User: The target is an HTH hxlR-type domain-containing protein from Mycobacteriales.

Target sequence: MQAGAYIDSVSESSTLAYDVFAKKCPSRQVFEHVTGKWGALVLGTLGTGPQRFGEIRAQVEGISDRMLTQTLRTLCDDGLAVRATASPAHPDYQLTDAGQVVAVAVRTLIAAVEAAMERGAGG

Starting nanobody, numbered sequentially along the chain: QVQLVESGGSLVQPGGSLRLSCAASGRTFSNYAMGWFRQAPGKEREFVAAISSWTGSTNYADSAKGRFTLSRDNTKNTVYLQMNSLKPDDTAVYYCAARNKRTLRSGDDKADYWGQGTQVTVSS

Predicted structure:
């Protein structure tokens, strides 16, 4: 059983339970999903609250239904989003607590990119 | 479908204050940029103010800066435009607008939803 040993390794000064620089760490795959074009934009969009599929699609210009379906499934499999089925006729997608933390970071990155582009344009 | 309902338009004296409200029926508008436009008789509709969906940051037309304050209450799906130091030139029908994007800007004709308008009259 490796769960306790895995958690304990995070307590060491130079050792992390998760390391996105390690190719085989599960966090590497989640990082790739989060920093991908569609993952980042969908996470950023969901940061304001629950949304239906069509609402997300409308905000993320250029995403196809197939790509949005795959992106939402991936975020749900990663534990960053959930499909709320309490109303089957009108299901919402919403962020988990972990997803919300990641979405804040993603929104900060988006803002930084936009700010960098304005500095270049201004000067 | 989503509907926007403005309220609070009234007759006021120059220098007076007025608060407009725009309530969204149906789904929440926490995901929408929201704003106000106005149209005086014989003039084109012009941008007044908008509030972004992600950060709540506001953007104002030059004619509104320093006098108008836009805020939103996502629990009530409502935006408020507090208008102070009103002038006769502020007389217009004020329209609430919503866009399923982060921002709604001056000259942006891509709002997804419009209200029916509320009349503001500042007596000269």
């Amino acid at each position: 059983m490796q769960a306790g040993a895995y958690i304990d390794s995070v307590s060491e000064s130079s050792t992390l339970a998760y390391d996105v620089f390690a190719k085989k760490c599960p966090s590497r795959q989640v990082f790739e999903h989060v920093t991908g074009k569609w993952g980042a934009l969908v996470l950023g969009t969901l940061g304001t609250g629950p949304q239906r599929f069509g609402e997300i699609r409308a905000q993320v210009e250029g995403i196809s239904d197939r790509m949005l379906t795959q992106t939402l499934r991936t975020l749900c499999d990663d534990g960053l989003a959930v499909r709320a089925t309490a109303s089957p006729a009108h299901p919402d997608y919403q962020l988990t607590d972990a997803g919300q933390v990641v979405a804040v970071a993603v929104r900060t990155l988006i803002a930084a990119v936009e700010a960098a582009m304005e500095r270049g344009a201004g000067g | 479908q989503v509907q926007l309902v403005e309220s609070g338009g009234s007759l006021v004296q120059p220098g007076g204050s007025l608060r407009l409200s725009c309530a969204a029926s149906g789904r929440t508008f926490s995901n929408y940029a929201m704003g106000w436009f106005r149209q005086a008789p014989g003039k084109e509709r012009e941008f007044v103010a908008a509030i972004s969906s992600w950060t709540g940051s506001t953007n104002y037309a030059d004619s509104a800066k320093g006098r108008f304050t836009l805020s939103r209450d996502n629990t009530k799906n409502t935006v408020y435009l507090q208008m102070n130091s009103l002038k006769p030139d502020d007389t217009a029908v004020y329209y609430c607008a919503a866009r399923n994007k982060r921002t709604l800007r001056s000259g942006d004709d891509k709002a997804d939803y419009w209200g029916q308008g509320t009349q503001v009259t500042v007596s000269s």

Reply: All structures and outcomes here are computed predictions, not laboratory measurements.

User: What does R27→Y + S30→A do to the nanobody?

Reply: In CDR1, R27 forms salt bridges with the target's E55 and D92 and lies against the like-charged R52, while S30 hydrogen-bonds to the backbone of target T48. Predicted affinity decreases sharply, and the variant cannot be placed reliably. Losing the positive charge, the serine hydroxyl or both may be responsible.

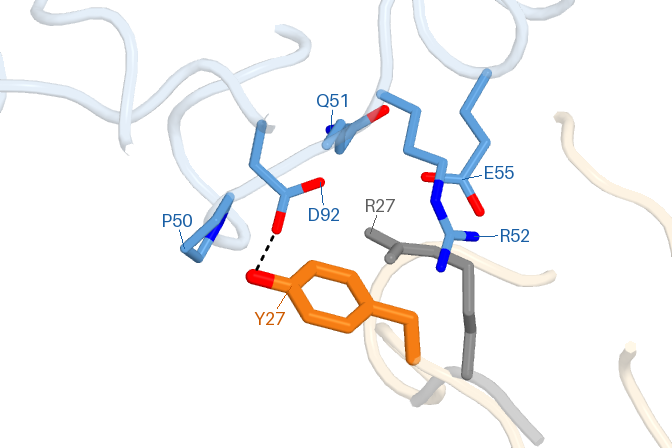
R27→Y near target R52, E55 and D92, with the old side chain in gray, the new one in orange and target residues in blue. Each close-up shows one of several predicted models, with close polar atoms joined by dashes; the text follows the consensus of the predictions, so the two can differ.

User: And S30→I + N100→E?

Reply: Besides S30, this replaces a CDR3 asparagine that hydrogen-bonds to target Q59 and the backbone of E55. The pair is computed to be highly unfavorable, leaving the binding mode uncertain. Glutamate may be repelled by E55, though isoleucine also removes the hydroxyl at 30.

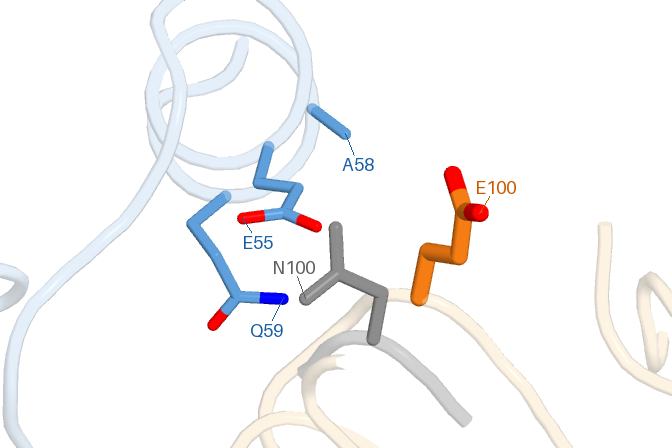
N100→E beside target E55, A58 and Q59.

User: What about N31→I + N100→I?

Reply: N31, in CDR1, rests against target T48 and Q51 and hydrogen-bonds to Q51 and Q59, while N100 bonds to E55 and Q59. Predicted affinity increases, and this becomes the parent sequence. I31 nestles against target Q51 and E55, and I100 against E55, A58 and Q59. Even polar residues have carbon-rich stretches, and covering them may outweigh the lost hydrogen bonds. Neither edit can be credited alone.

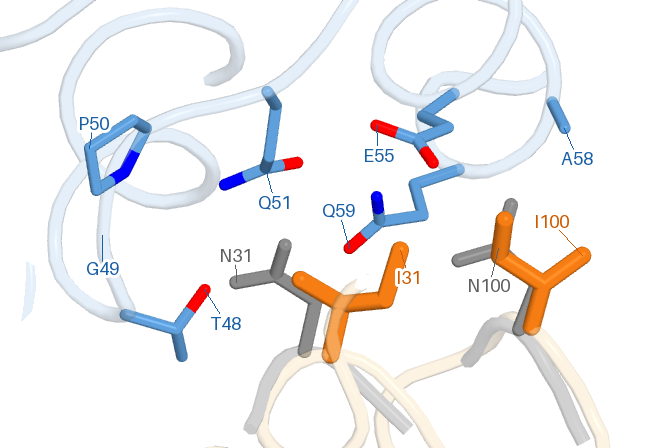
N31→I + N100→I among target T48, Q51, E55, A58 and Q59.

User: How does R102→K fare?

Reply: R102, in CDR3, forms a salt bridge with E114 on a target helix. The modelled interaction gets weaker, so the parent stays. Lysine keeps that bridge, so the contacts do not explain the decline.

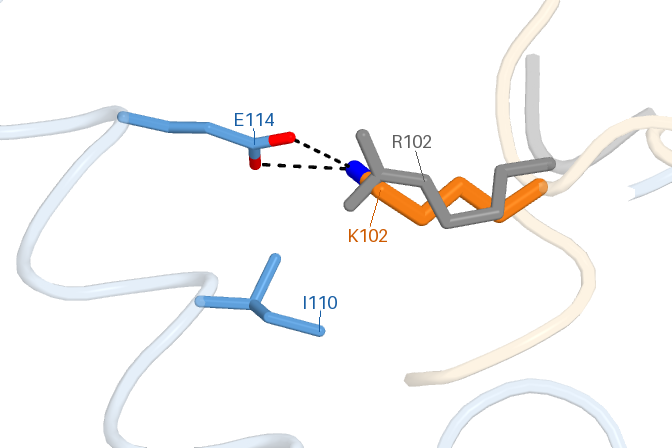
R102→K near target I110 and E114.

User: What happens with W54→V?

Reply: This CDR2 tryptophan lies against the target's helical residues G44, R107 and I110. The edit is predicted to be very harmful, and no dependable arrangement of the complex emerges. Glycine leaves room on a helix surface for a broad ring, and valine is probably too small to fill it.

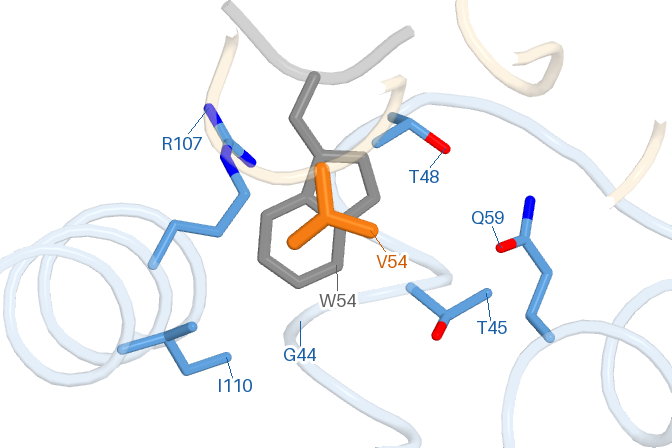
W54→V facing target G44, R107 and I110.

User: And W54→E + K101→T?

Reply: W54 covers that same patch, while K101 in CDR3 forms a salt bridge with target E61 and hydrogen-bonds to the backbone of A58. Predicted affinity decreases steeply, with no trustworthy placement. Any attraction between glutamate and target R107 apparently cannot replace the ring and the lysine. The effect of K101→T alone is unknown.

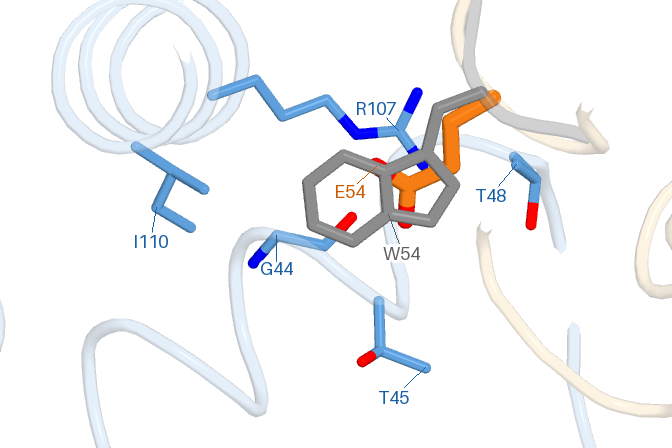
W54→E laid onto the earlier design's pose, near target G44, R107 and I110.

User: What does T28→N + R102→K do?

Reply: T28, in CDR1, only grazes target P50 and E55, and R102 pairs with E114. The combination is computed to be favorable, and both edits enter the parent sequence. N28 hydrogen-bonds to the P50 backbone and to E55, which it also leans against. K102 keeps the salt bridge, and K101 gains contact with target Q59. Since R102→K alone was unfavorable, the gain probably comes from the asparagine's amide reaching partners that threonine could not.

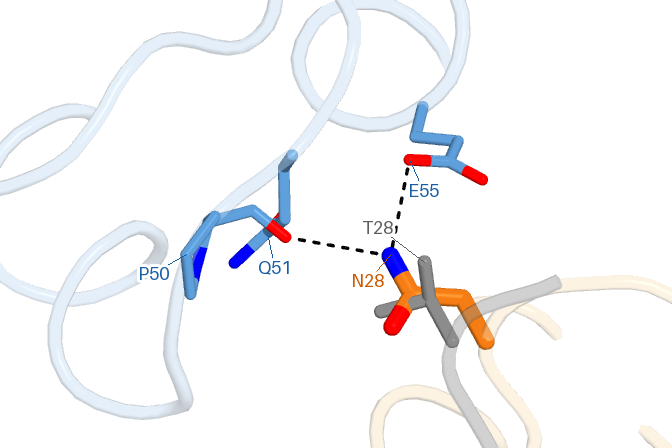
T28→N beside target P50, Q51 and E55.

User: How about R27→K + I100→V?

Reply: R27 bridges target E55 and D92, and I100 sits against A58 and Q59. The modelled interaction gets much weaker, and the nanobody's position becomes uncertain. Charge and hydrophobic character are conserved, so shape may matter: lysine lacks arginine's forked tip, and valine is a carbon shorter than isoleucine. Either could be the cause.

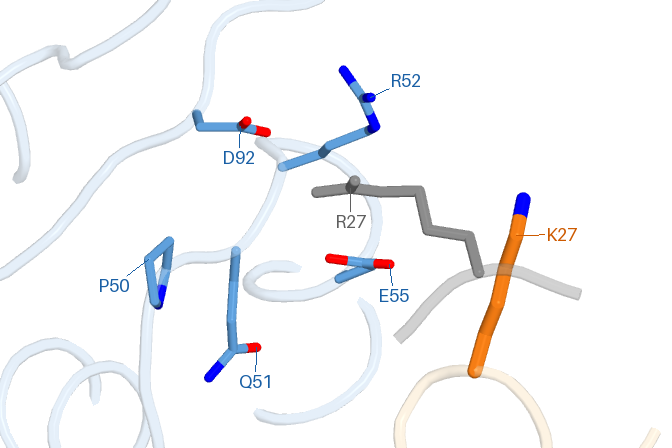
R27→K near target R52, E55 and D92.

User: And N28→R + I100→V?

Reply: N28 hydrogen-bonds to target P50 and E55, while I100 covers A58 and Q59. This is predicted to be severely harmful, with no reliable model of the complex. Arginine may be too long for the asparagine's niche. However, this trial shares I100→V with the previous one, so valine could account for both results.

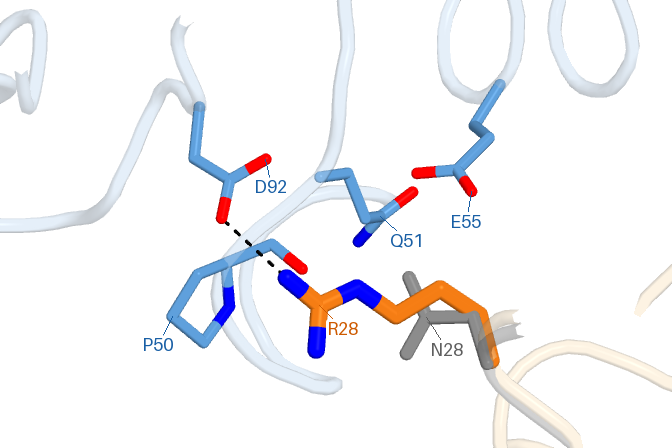
N28→R near target P50, E55 and D92.

User: What does S30→Y do?

Reply: In the current parent, S30 only brushes target T48. Predicted affinity decreases. Tyrosine lies against T48 and G49 and hydrogen-bonds to the P50 backbone, but N28 loses its own bond to that backbone, R27 its close fit against E55, and I31 its contact with T48. The bulky ring seems to gain contacts at its neighbors' expense.

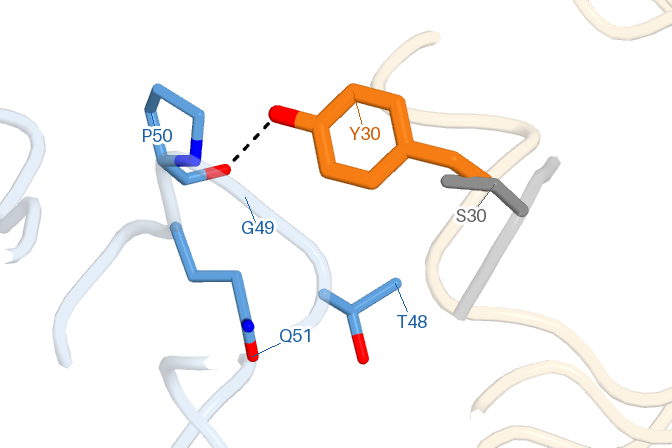
S30→Y beside target T48, G49 and P50.

User: What about S52→N?

Reply: The nanobody's S52, in CDR2, makes no lasting contact with the target. The edit is predicted to be helpful and joins the parent sequence. N52 makes no steady contact either, so the interface offers no explanation. It might help shape the loop carrying W54, but that is conjecture.

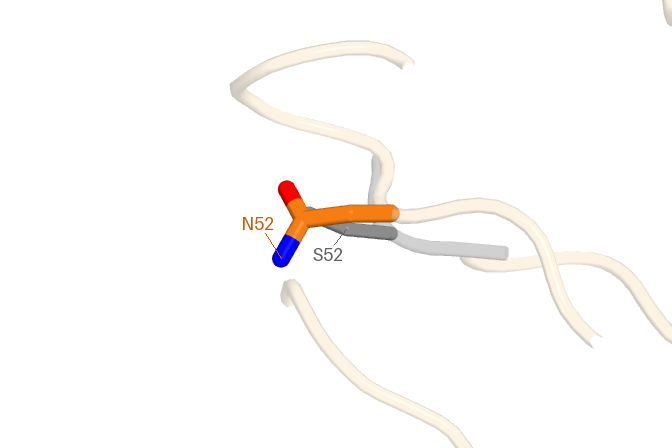
S52→N, with no target residue close enough to be drawn.

User: How does S53→R + I100→L fare?

Reply: S53, in CDR2, lightly touches target T48, and I100 now rests against E55, A58 and Q59. The pair is computed to be strongly unfavorable. R53 hydrogen-bonds to T48 and Q59, and S30 regains its bond to the T48 backbone, but L100 misses A58. N28 also loosens against target E55, I31 against T48, and K101 against Q59. The long arginine, leucine's different branching or both may unsettle the fit.

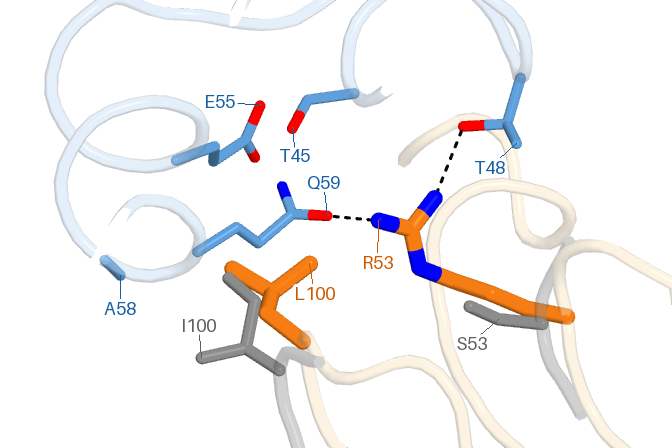
S53→R + I100→L around target T48, E55, A58 and Q59.

User: And I31→M?

Reply: I31 fits against target T48, Q51 and E55. Predicted affinity decreases greatly. Methionine keeps Q51 and E55 but loses T48. Although W54 picks up target T45, R27 and N28 sit less closely against E55, and K101 loses its bond to the A58 backbone. Hydrophobicity alone seems insufficient, and isoleucine's compact, branched shape may keep the surrounding contacts aligned.

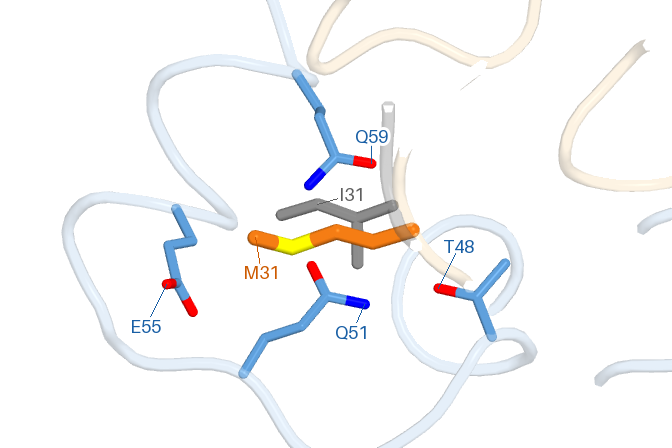
I31→M among target T48, Q51, E55 and Q59.

User: What happens with R27→Q?

Reply: R27 pairs with target E55 and D92 while lying against the positive R52. The modelled interaction gets weaker. Glutamine hydrogen-bonds to R52 and removes the like-charge pairing, but gives up the salt bridges. Attraction to the acidic residues appears to outweigh any repulsion from R52.

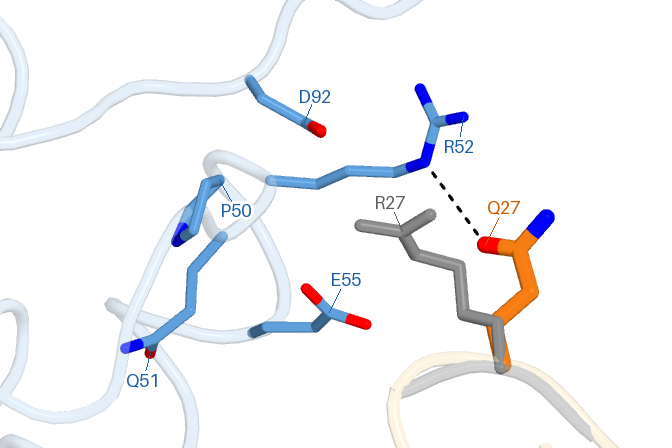
R27→Q near target R52, E55 and D92.

User: What about N28→S + I31→N?

Reply: N28 bonds to target P50 and E55, and I31 contacts T48, Q51 and E55. Together the edits are predicted to be very harmful. S28 only skims P50 and E55. The restored N31 hydrogen-bonds to T48 and touches Q51 but misses E55, and K101 loses contact with target Q59. Both edits loosen the hold around E55, a likely cause, though their shares cannot be separated.

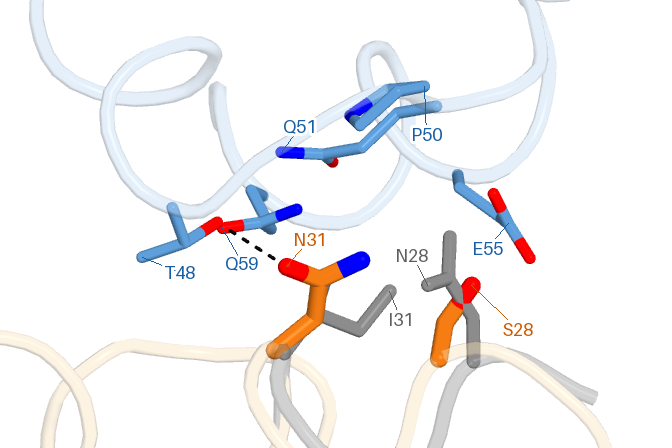
N28→S + I31→N near target T48, P50, Q51 and E55.

User: And K102→I + R105→H?

Reply: In CDR3, K102 forms the salt bridge with target E114, and R105 makes only glancing contact with E118. Predicted affinity decreases drastically, and the model finds no convincing placement. Both edits withdraw positive charge from an acidic helical stretch. The lost bridge is the likelier cause, but neither edit is tested alone.

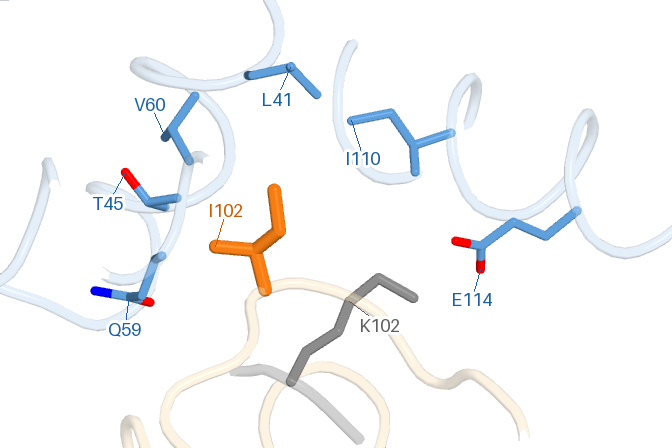
K102→I near target Q59, I110 and E114.

User: What does I100→F do?

Reply: I100 lies against E55, A58 and Q59 on a target helix. The edit is computed to be highly unfavorable, so the parent stays. Phenylalanine touches E55 and A58 but loses Q59, while N28 loosens against E55 and K101 loses contact with Q59. The ring is probably too bulky to sit where isoleucine does.

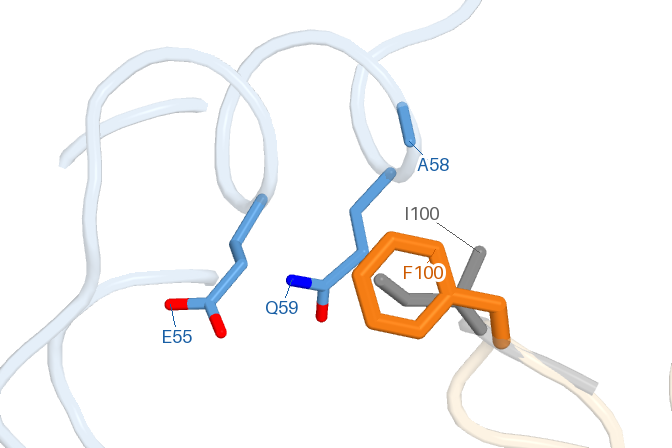
I100→F beside target E55, A58 and Q59.

User: Which design is best overall?

Reply: It carries T28→N + N31→I + S52→N + N100→I + R102→K. Its predicted affinity is far higher than the starting design's, and its interface is modelled with confidence.

Final sequence: QVQLVESGGSLVQPGGSLRLSCAASGRNFSIYAMGWFRQAPGKEREFVAAINSWTGSTNYADSAKGRFTLSRDNTKNTVYLQMNSLKPDDTAVYYCAARIKKTLRSGDDKADYWGQGTQVTVSS

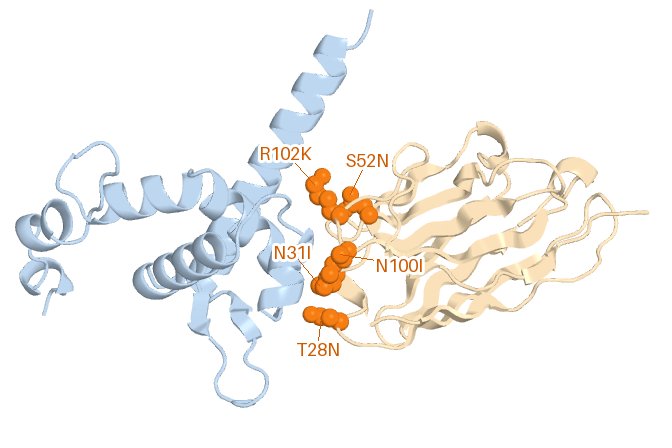
The whole final complex, with the target in pale blue, the nanobody in pale orange and side chains that differ from the start as orange spheres.

User: What does this target want from a binder?

Reply: The predictions favor a close fit around target E55. Arginine at nanobody position 27 bridges E55 and D92, asparagine at 28 bonds to E55 and the P50 backbone, and isoleucines at 31 and 100 cover the surface formed by T48, Q51, E55, A58 and Q59. Tryptophan at 54 supplies a broad ring against target G44, R107 and I110.

They also appear to favor positive charge in CDR3, with K101 beside target E61 and a basic residue at 102 for E114, although those charges are only removed alongside other edits. Lysine at 102 is carried forward, but arginine fares better in the direct comparison. Asparagine at 52 is predicted to help without steadily touching the target.

The predictions disfavor neutralizing 27, shrinking 54, placing an aromatic ring at 30 or 100, and using methionine at 31. Valine, leucine or glutamate at 100 and arginine at 28 or 53 are suspect, but appear only in paired edits. Above all, they disfavor new contacts that come at the cost of the fit around target E55 and Q59.